# Single and combined changes to a minibinder against a bacterial HEPN domain-containing protein

Target sequence: MNEDYGNDLSDYRLNKVKSLADEAKLLFDNRRYDGSVNRSYYAIFSAIRSLLSLLGLDSRKHSGVISYFDRYFVRSGIFDREFSSIAHNSFDVRQASDYQDFYVISEAQAQTQLEHCMKFISEAEEKRSLLLRGEIKLPNVE

Starting binder sequence: NDDDEDDSPEVKAMKRRLYFLILVIFQVLSTAHVLLKKNPGDEELQAELKAIQAVGEAAMASPNAQLRALQ

Backbone model:
């Protein structure tokens, strides 16, 4: 993949992350907890896709995107294992909410996911900056 | 675009049950998390809620493993 294209795509996705996080907060403040959880997940997901753009990687499946994050950003030590847990839990909660007809996401659940979302995207922004500046080495995709 | 698009009805039913269990466990973990933040100076409550979180995190292992096996 052309390096400039991957960096441009990464920037675009990072801007999406900020918009999604703002929506998650707005929905939370208005007691729309299932919507807040949904937006929190997509902010995390877009942050991961922003990082993967730097490596020219993508996946059609959400589980594939998270698997690539684990392989290249967690196993490498760039992200602590906590962030793998955040990503997987966020995906599982969003999936679980979609599968249940009558389950109501609680304020505590939405608050926890929003806080995890903010922690994740803050770390992703920091690590992306360090990677682009060359202060930490990009993972080897070979 | 949907990770579950190709699932059989039987797999979908199994996933629904596992996801319900995950939501129940996550409710316990989330409530503990919120209470820990609201009560930073209550050492006894802090210890009790952290113990509850450890149990809940351990309880999450089984439904997680079963979901990964269905993927």
């Amino acid at each position: 993949m052309n390096e400039d294209y991957g960096n441009d795509l990464s920037d675009y996705r990072l801007n999406k992350v900020k918009s999604l996080a703002d929506e998650a907060k707005l929905l939370f403040d208005n007691r729309r907890y299932d919507g807040s959880v949904n937006r929190s997940y997509y902010a995390i997901f877009s942050a991961i896709r922003s990082l993967l753009s730097l490596l020219g990687l993508d996946s059609r499946k959400h589980s594939g995107v998270i698997s690539y994050f684990d392989r290249y950003f967690v196993r490498s030590g760039i992200f602590d294992r906590e962030f793998s847990s955040i990503a997987h839990n966020s995906f599982d909660v969003r999936q679980a909410s979609d599968y249940q007809d009558f389950y109501v996401i609680s304020e505590a659940q939405a608050q926890t996911q929003l806080e995890h979302c903010m922690k994740f995207i803050s770390e992703a922004e920091e690590k992306r900056s360090l990677l682009l500046r060359g202060e930490i080495k990009l993972p080897n995709v070979e | 675009n949907d990770d579950d698009e190709d699932d059989s009805p039987e797999v979908k039913a199994m996933k629904r049950r596992l996801y319900f269990l995950i939501l129940v466990i996550f409710q316990v973990l989330s409530t503990a998390h919120v209470l820990l933040k609201k009560n930073p100076g209550d050492e006894e409550l802090q210890a009790e809620l952290k113990a509850i979180q450890a149990v809940g995190e351990a309880a999450m292992a089984s439904p997680n493993a079963q979901l990964r096996a269905l993927q």

All structures and outcomes described here come from computational prediction, and none has been measured experimentally.

## G56L

Binder G56 lies in helix 2 and makes no stable contact with the target. With leucine in its place, the mutant ranks lower than the starting design, which is retained. L56 does not reach the target either, but binder F26 loses its packing against target T112. The added bulk may act indirectly, by shifting the binder's helices.

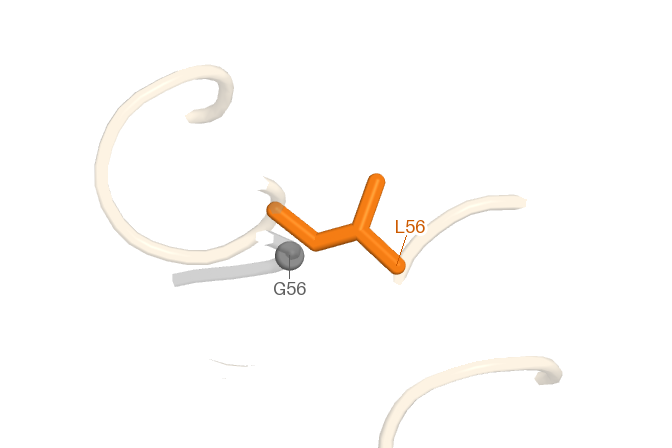
G56L, with the old side chain in gray and the new one in orange; target residues, blue in these close-ups, are too distant to appear. These views use one predicted model apiece and draw its polar contacts as dashes; the discussion ignores those that don't recur across predictions.

## Y19T

Binder Y19, in helix 1, rests against target D92, Q95, A96 and Y99. Replacing it with threonine reduces predicted binding, and the change is dropped. T19 touches only A96, which suggests that a short, branched side chain cannot span the surface the aromatic ring covers.

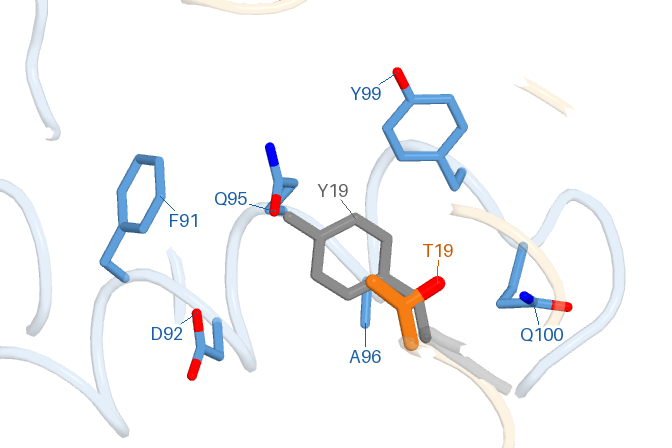
Y19T beside target F91, D92, Q95, A96, Y99 and Q100.

## L23Y

A turn further along helix 1, binder L23 packs against target A96 and Y103, with a backbone hydrogen bond to Q109. The tyrosine mutant comes out behind in the prediction and is discarded. Y23 still meets Y103 and bonds to the backbone of target V104, but loses A96 and Q109. Binder F26 also leaves target Q109, T112 and Q113 and picks up D92. The ring is probably too large here and displaces the helix.

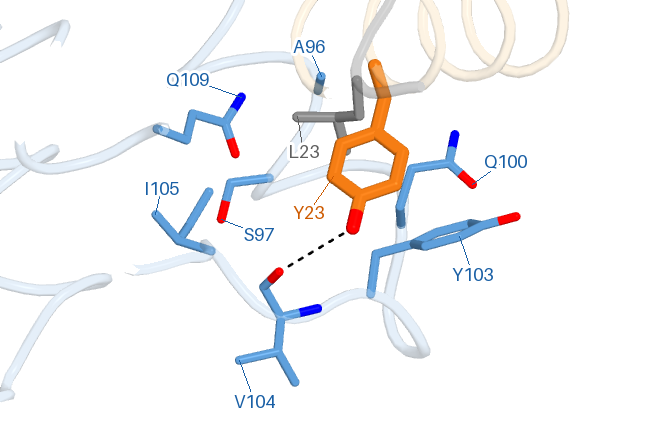
L23Y with target A96, S97, Q100, Y103, V104, I105 and Q109.

## D3W+D4M+D7L+L23Y

This mutant combines L23Y with hydrophobic replacements for three aspartates in the binder's N-terminal loop. D3 touches target K61 and hydrogen-bonds to H62 and S63, D4 bonds to Q95 and Y99, and D7 only grazes Y99. The mutant ranks far lower, and the starting design stands. The model cannot place this binder reliably, so no new contacts can be read. Losing the loop's polar bonds may compound the harm of L23Y, but the loop changes are not tested separately.

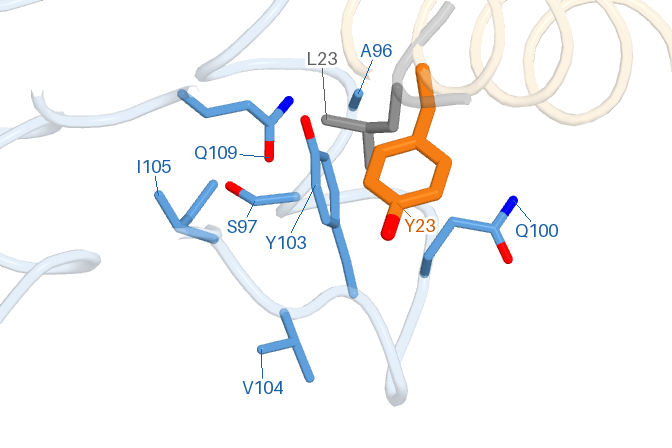
The L23Y change of this mutant, among target A96, S97, Q100, Y103, V104, I105 and Q109.

## T31L

Binder T31, in helix 1, brushes target A108. Leucine leaves predicted binding essentially unchanged and is not adopted. L31 is just as peripheral, which probably explains the tolerance. Elsewhere, binder S30 gains a hydrogen bond to target T112, while binder K37 stops packing against E115.

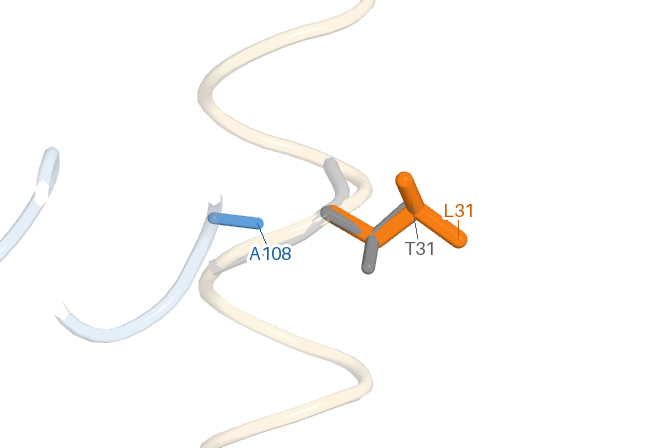
T31L next to target A108.

## N64Q

Binder N64 sits in helix 2, making only marginal contact with target D92. With glutamine, the modelled interface improves, and this mutant becomes the best design so far. Q64 hydrogen-bonds to both N89 and D92 of the target. The extra methylene apparently carries the same amide group into bonding range.

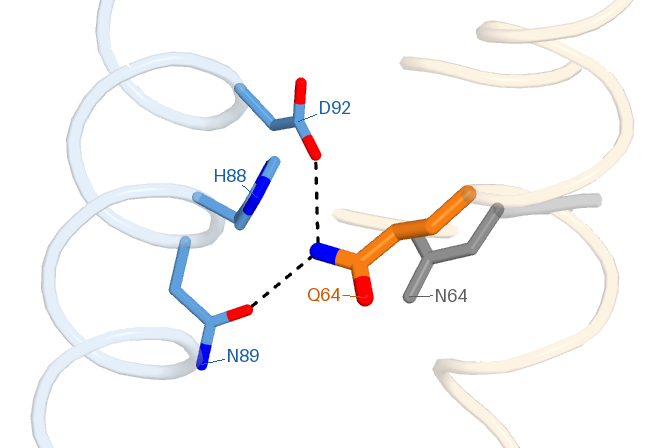
N64Q facing target H88, N89 and D92.

## Q27E

In helix 1, binder Q27 hydrogen-bonds to target S106 and lies against Q109. The glutamate mutant ranks level with the best design so far and is not taken forward. E27 preserves both interactions, presumably because it has the same length and can also accept a bond from the serine hydroxyl.

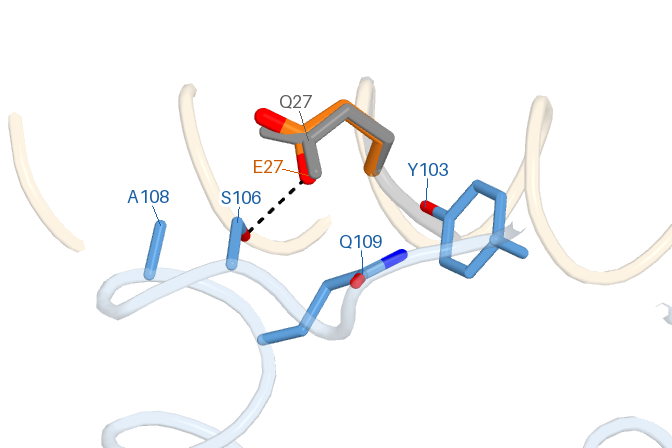
Q27E with target Y103, S106, A108 and Q109.

## L36M

Binder L36, in helix 1, has no persistent contact with the target. Methionine makes no appreciable difference to the prediction, so leucine stays. M36 also remains off the interface, as might be expected of a conservative hydrophobic exchange.

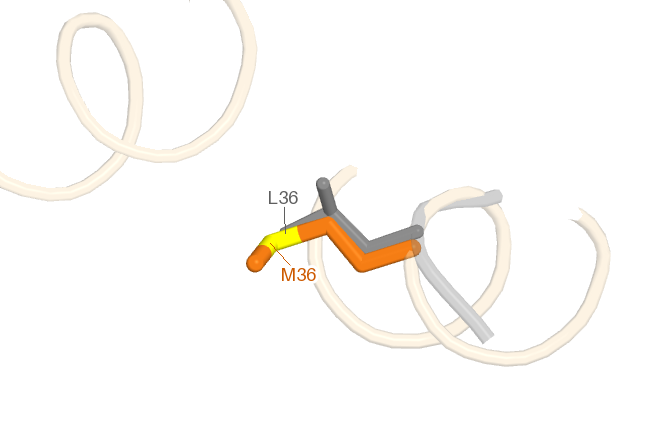
L36M, with no target residue near enough to be drawn.

## F26T

The ring of binder F26, in helix 1, packs against target V93, Q109, T112 and Q113. The threonine mutant is less likely to bind, by the model, and is set aside. T26 keeps V93 and hydrogen-bonds to Q109, but reaches neither T112 nor Q113. Binder L23 gains contact with target Q100, and binder Q27 a bond to Y103, yet these additions seem unable to replace the ring's broad packing.

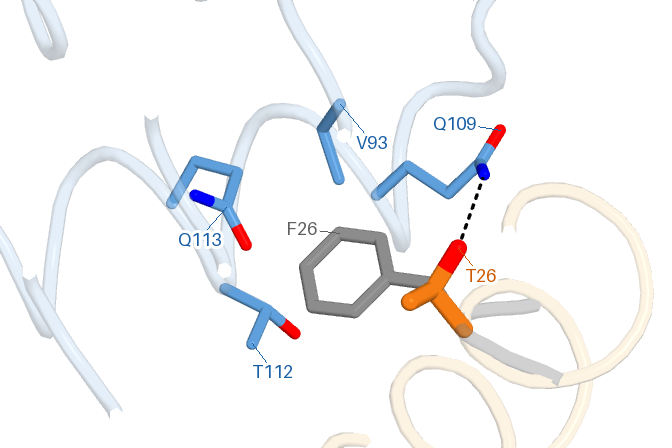
F26T among target V93, Q109, T112 and Q113.

## Q27E+K38E+A51K+P63V

Here Q27E, at the position contacting target S106 and Q109, is joined by changes to binder K38 in helix 1 and A51 and P63 in helix 2, none of which engages the target. The mutant comes out ahead in the prediction, and all four changes enter the best design so far.

E27 keeps its partners, and the other new residues stay off the interface. Binder S30 now packs against and bonds to target T112, while the loop's D3 and D4 lose their links to K61, the H62 backbone and Q95. These shifts do not clearly explain the gain. Since Q27E alone is neutral, the other changes probably contribute, perhaps through the binder's fold, but none can be singled out.

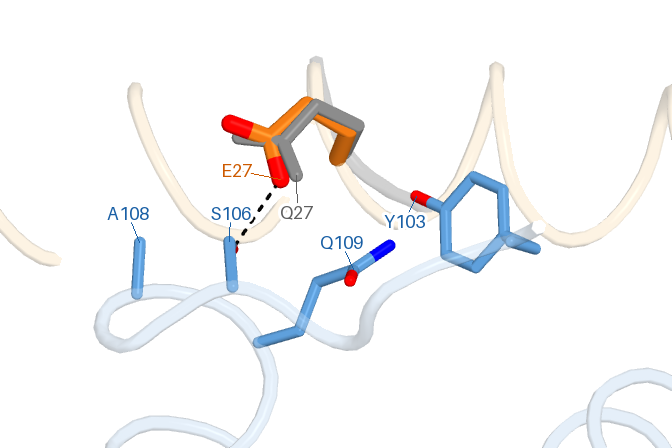
The Q27E change of this mutant, near target Y103, S106, A108 and Q109.

## Q64H

Binder Q64, which bonds to target N89 and D92, is changed to histidine. The modelled interface deteriorates, so glutamine remains. H64 bonds only to D92, and that target residue loses both its packing with binder Y19 and a salt bridge with binder R68. Like the original asparagine, histidine appears to lack the reach or geometry to bridge both partners.

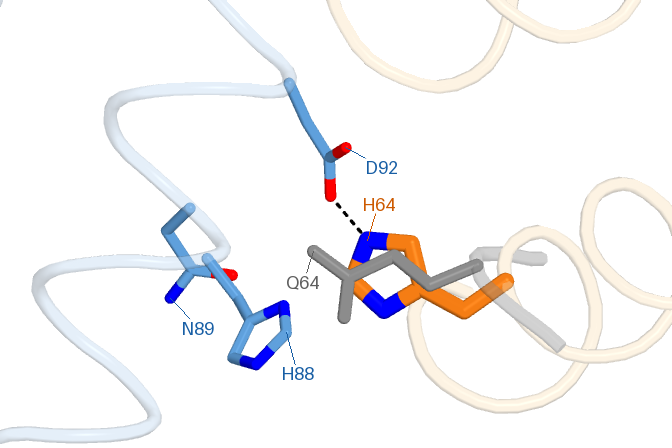
Q64H facing target H88, N89 and D92.

## D4N

At this stage, D4 in the binder's loop packs against and hydrogen-bonds to target Y99. Predicted binding is about the same with asparagine, and the change is not kept. N4 has no lasting target contact, but binder D2 forms bonds to target H62 and S63. The loop may be flexible enough to exchange one attachment for another.

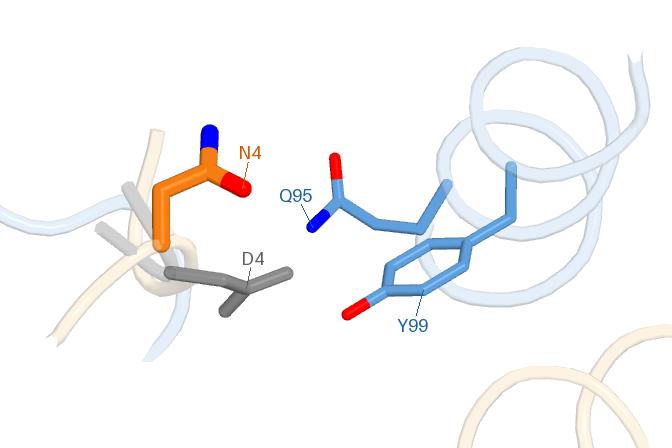
D4N near target Q95 and Y99.

## R16M+F20L+F26N+S30A

All four changes fall in binder helix 1. R16 packs against target Y99, bonds to its backbone and uses its own backbone to bond to Q100. F20 lies against Q100, F26 covers V93, Q109, T112 and Q113, and S30 contacts A108, Q109 and T112. The mutant ranks lower and is rejected.

M16 loses the bond to the Y99 backbone, L20 still meets Q100, and A30 no longer reaches T112. N26 behaves as T26 does, touching V93 and bonding to Q109 only. That parallel makes loss of the ring a plausible cause, although the other changes may share responsibility.

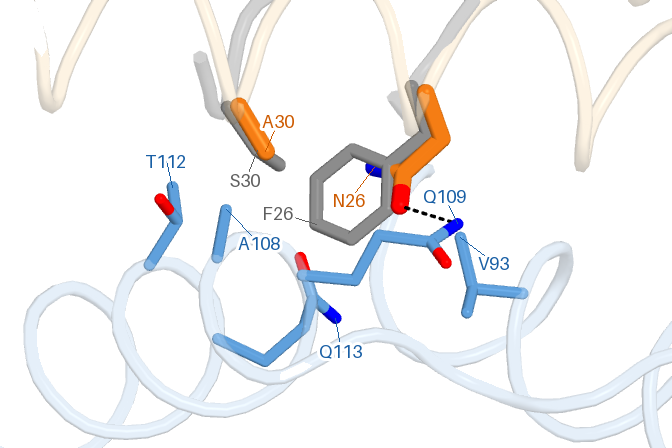
F26N and S30A with target V93, A108, Q109, T112 and Q113.

## K15Y

Binder K15, early in helix 1, leans on target Y99. Tyrosine neither raises nor lowers the ranking noticeably, and lysine is retained. Y15 also packs against Y99, while binder D4 loses hold of it and small gains and losses appear along the helix. A lysine's aliphatic stem seems to serve as well as a ring here.

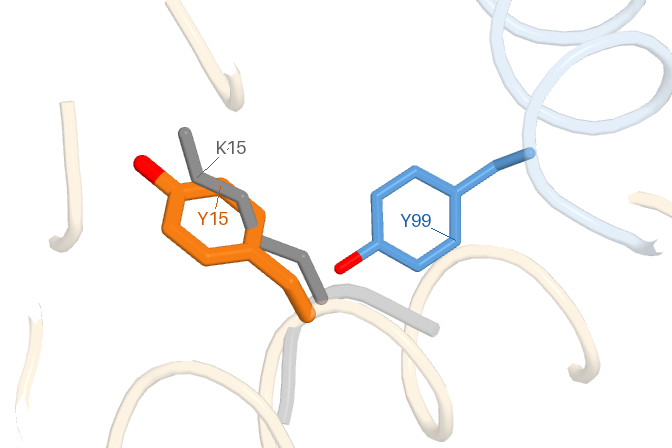
K15Y against target Y99.

## K12Y

A turn earlier, binder K12 scarcely touches target Y99. The tyrosine mutant finishes even in the prediction and is not carried forward. Y12 does pack against Y99, but binder D4 stops doing so, and binder R68 loses its salt bridge to target D92. The gain and losses may simply cancel.

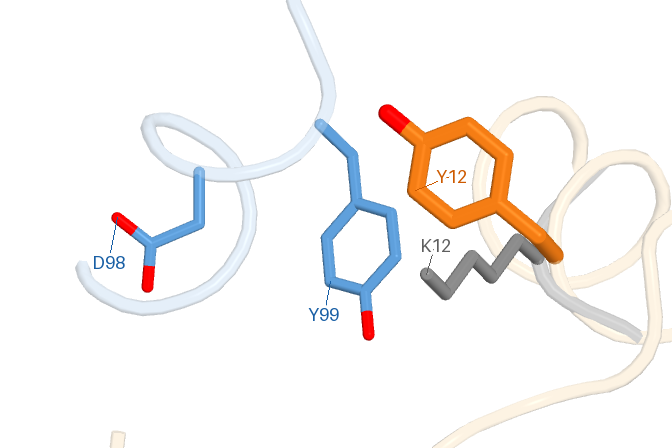
K12Y near target D98 and Y99.

## I22A

Binder I22, in helix 1, packs against target D92. With alanine, predicted binding is improved, making this the best design so far. A22 hardly contacts D92. In the binder's loop, D2 gains a salt bridge to target R60, and D3 recovers its contacts with K61 and the H62 backbone. The S30 bond to target T112 and the R68 salt bridge to D92 are lost. Removing a bulky hydrophobic group from beside a carboxylate may help the binder settle, though the contacts do not establish this.

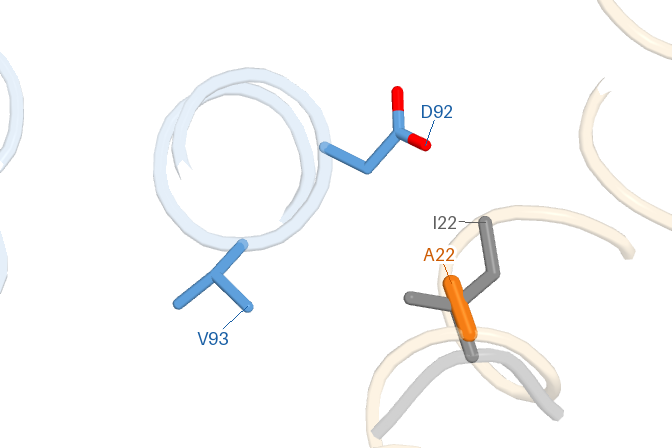
I22A beside target D92 and V93.

## Y19F+F20Y+F26E+S30T

This mutant alters the contact face of binder helix 1. Y19 covers target D92, Q95, A96 and Y99, and F20 meets Q100. F26 spans V93, Q109, T112 and Q113, and S30 touches A108, Q109 and T112. By the model, the mutant is far less likely to bind, and it is discarded. No dependable binding arrangement emerges. F26E is a reasonable suspect, since it puts a charge where other polar replacements also accompany lower rankings, but its effect is not isolated.

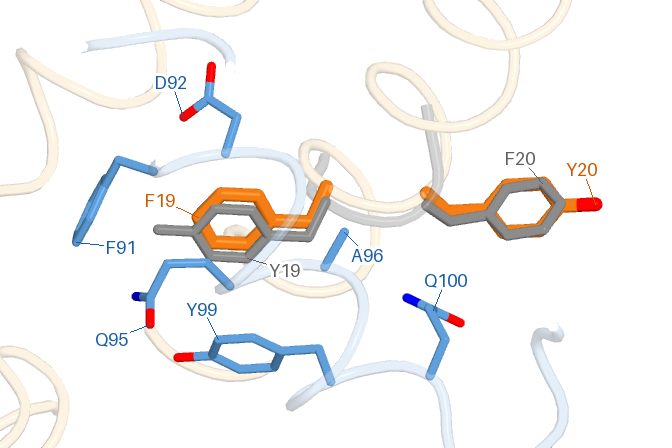
Y19F and F20Y with target F91, D92, Q95, A96, Y99 and Q100.

## The resulting design

The best design overall carries I22A+Q27E+K38E+A51K+P63V+N64Q. It ranks far higher than the starting design, and its interface is predicted with confidence.

Final binder sequence: NDDDEDDSPEVKAMKRRLYFLALVIFEVLSTAHVLLKENPGDEELQAELKKIQAVGEAAMASVQAQLRALQ

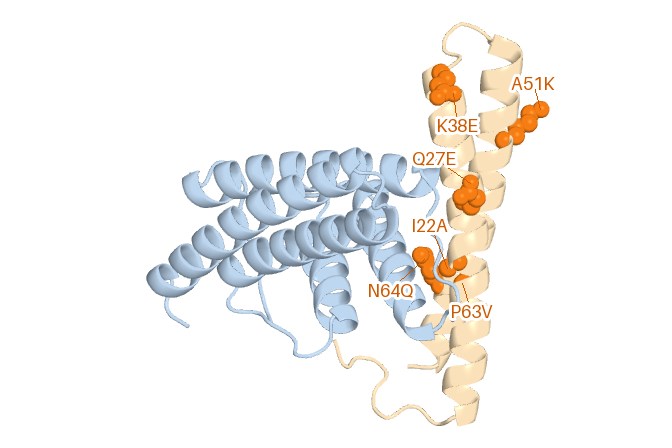
The final complex, with the target in pale blue, the binder in pale orange and the side chains that differ from the start as orange spheres.

## What the target wants from a binder

The predictions favor a helix that lays large side chains across the target: tyrosine at binder position 19 over D92, Q95, A96 and Y99, leucine at 23 against V93, A96 and Y103, and phenylalanine at 26 over V93, Q109, T112 and Q113. Near target D92, they prefer a small alanine at 22 and a glutamine at 64 that also reaches N89.

Polar contacts surround this core. The binder's acidic loop meets target R60 to S63, binder R16 bonds to Y99, and binder H33 and K37 engage E115. Position 27 can present either glutamine or glutamate to target S106, and the changes tested at 4, 12, 15, 31 and 36 are tolerated without predicted benefit.

The predictions argue against threonine at 19, small or polar residues at 26, tyrosine at 23 and histidine at 64. Leucine at 56 is also disfavored despite lying off the interface. Making the acidic loop hydrophobic appears risky, although that evidence comes only from a combined mutant.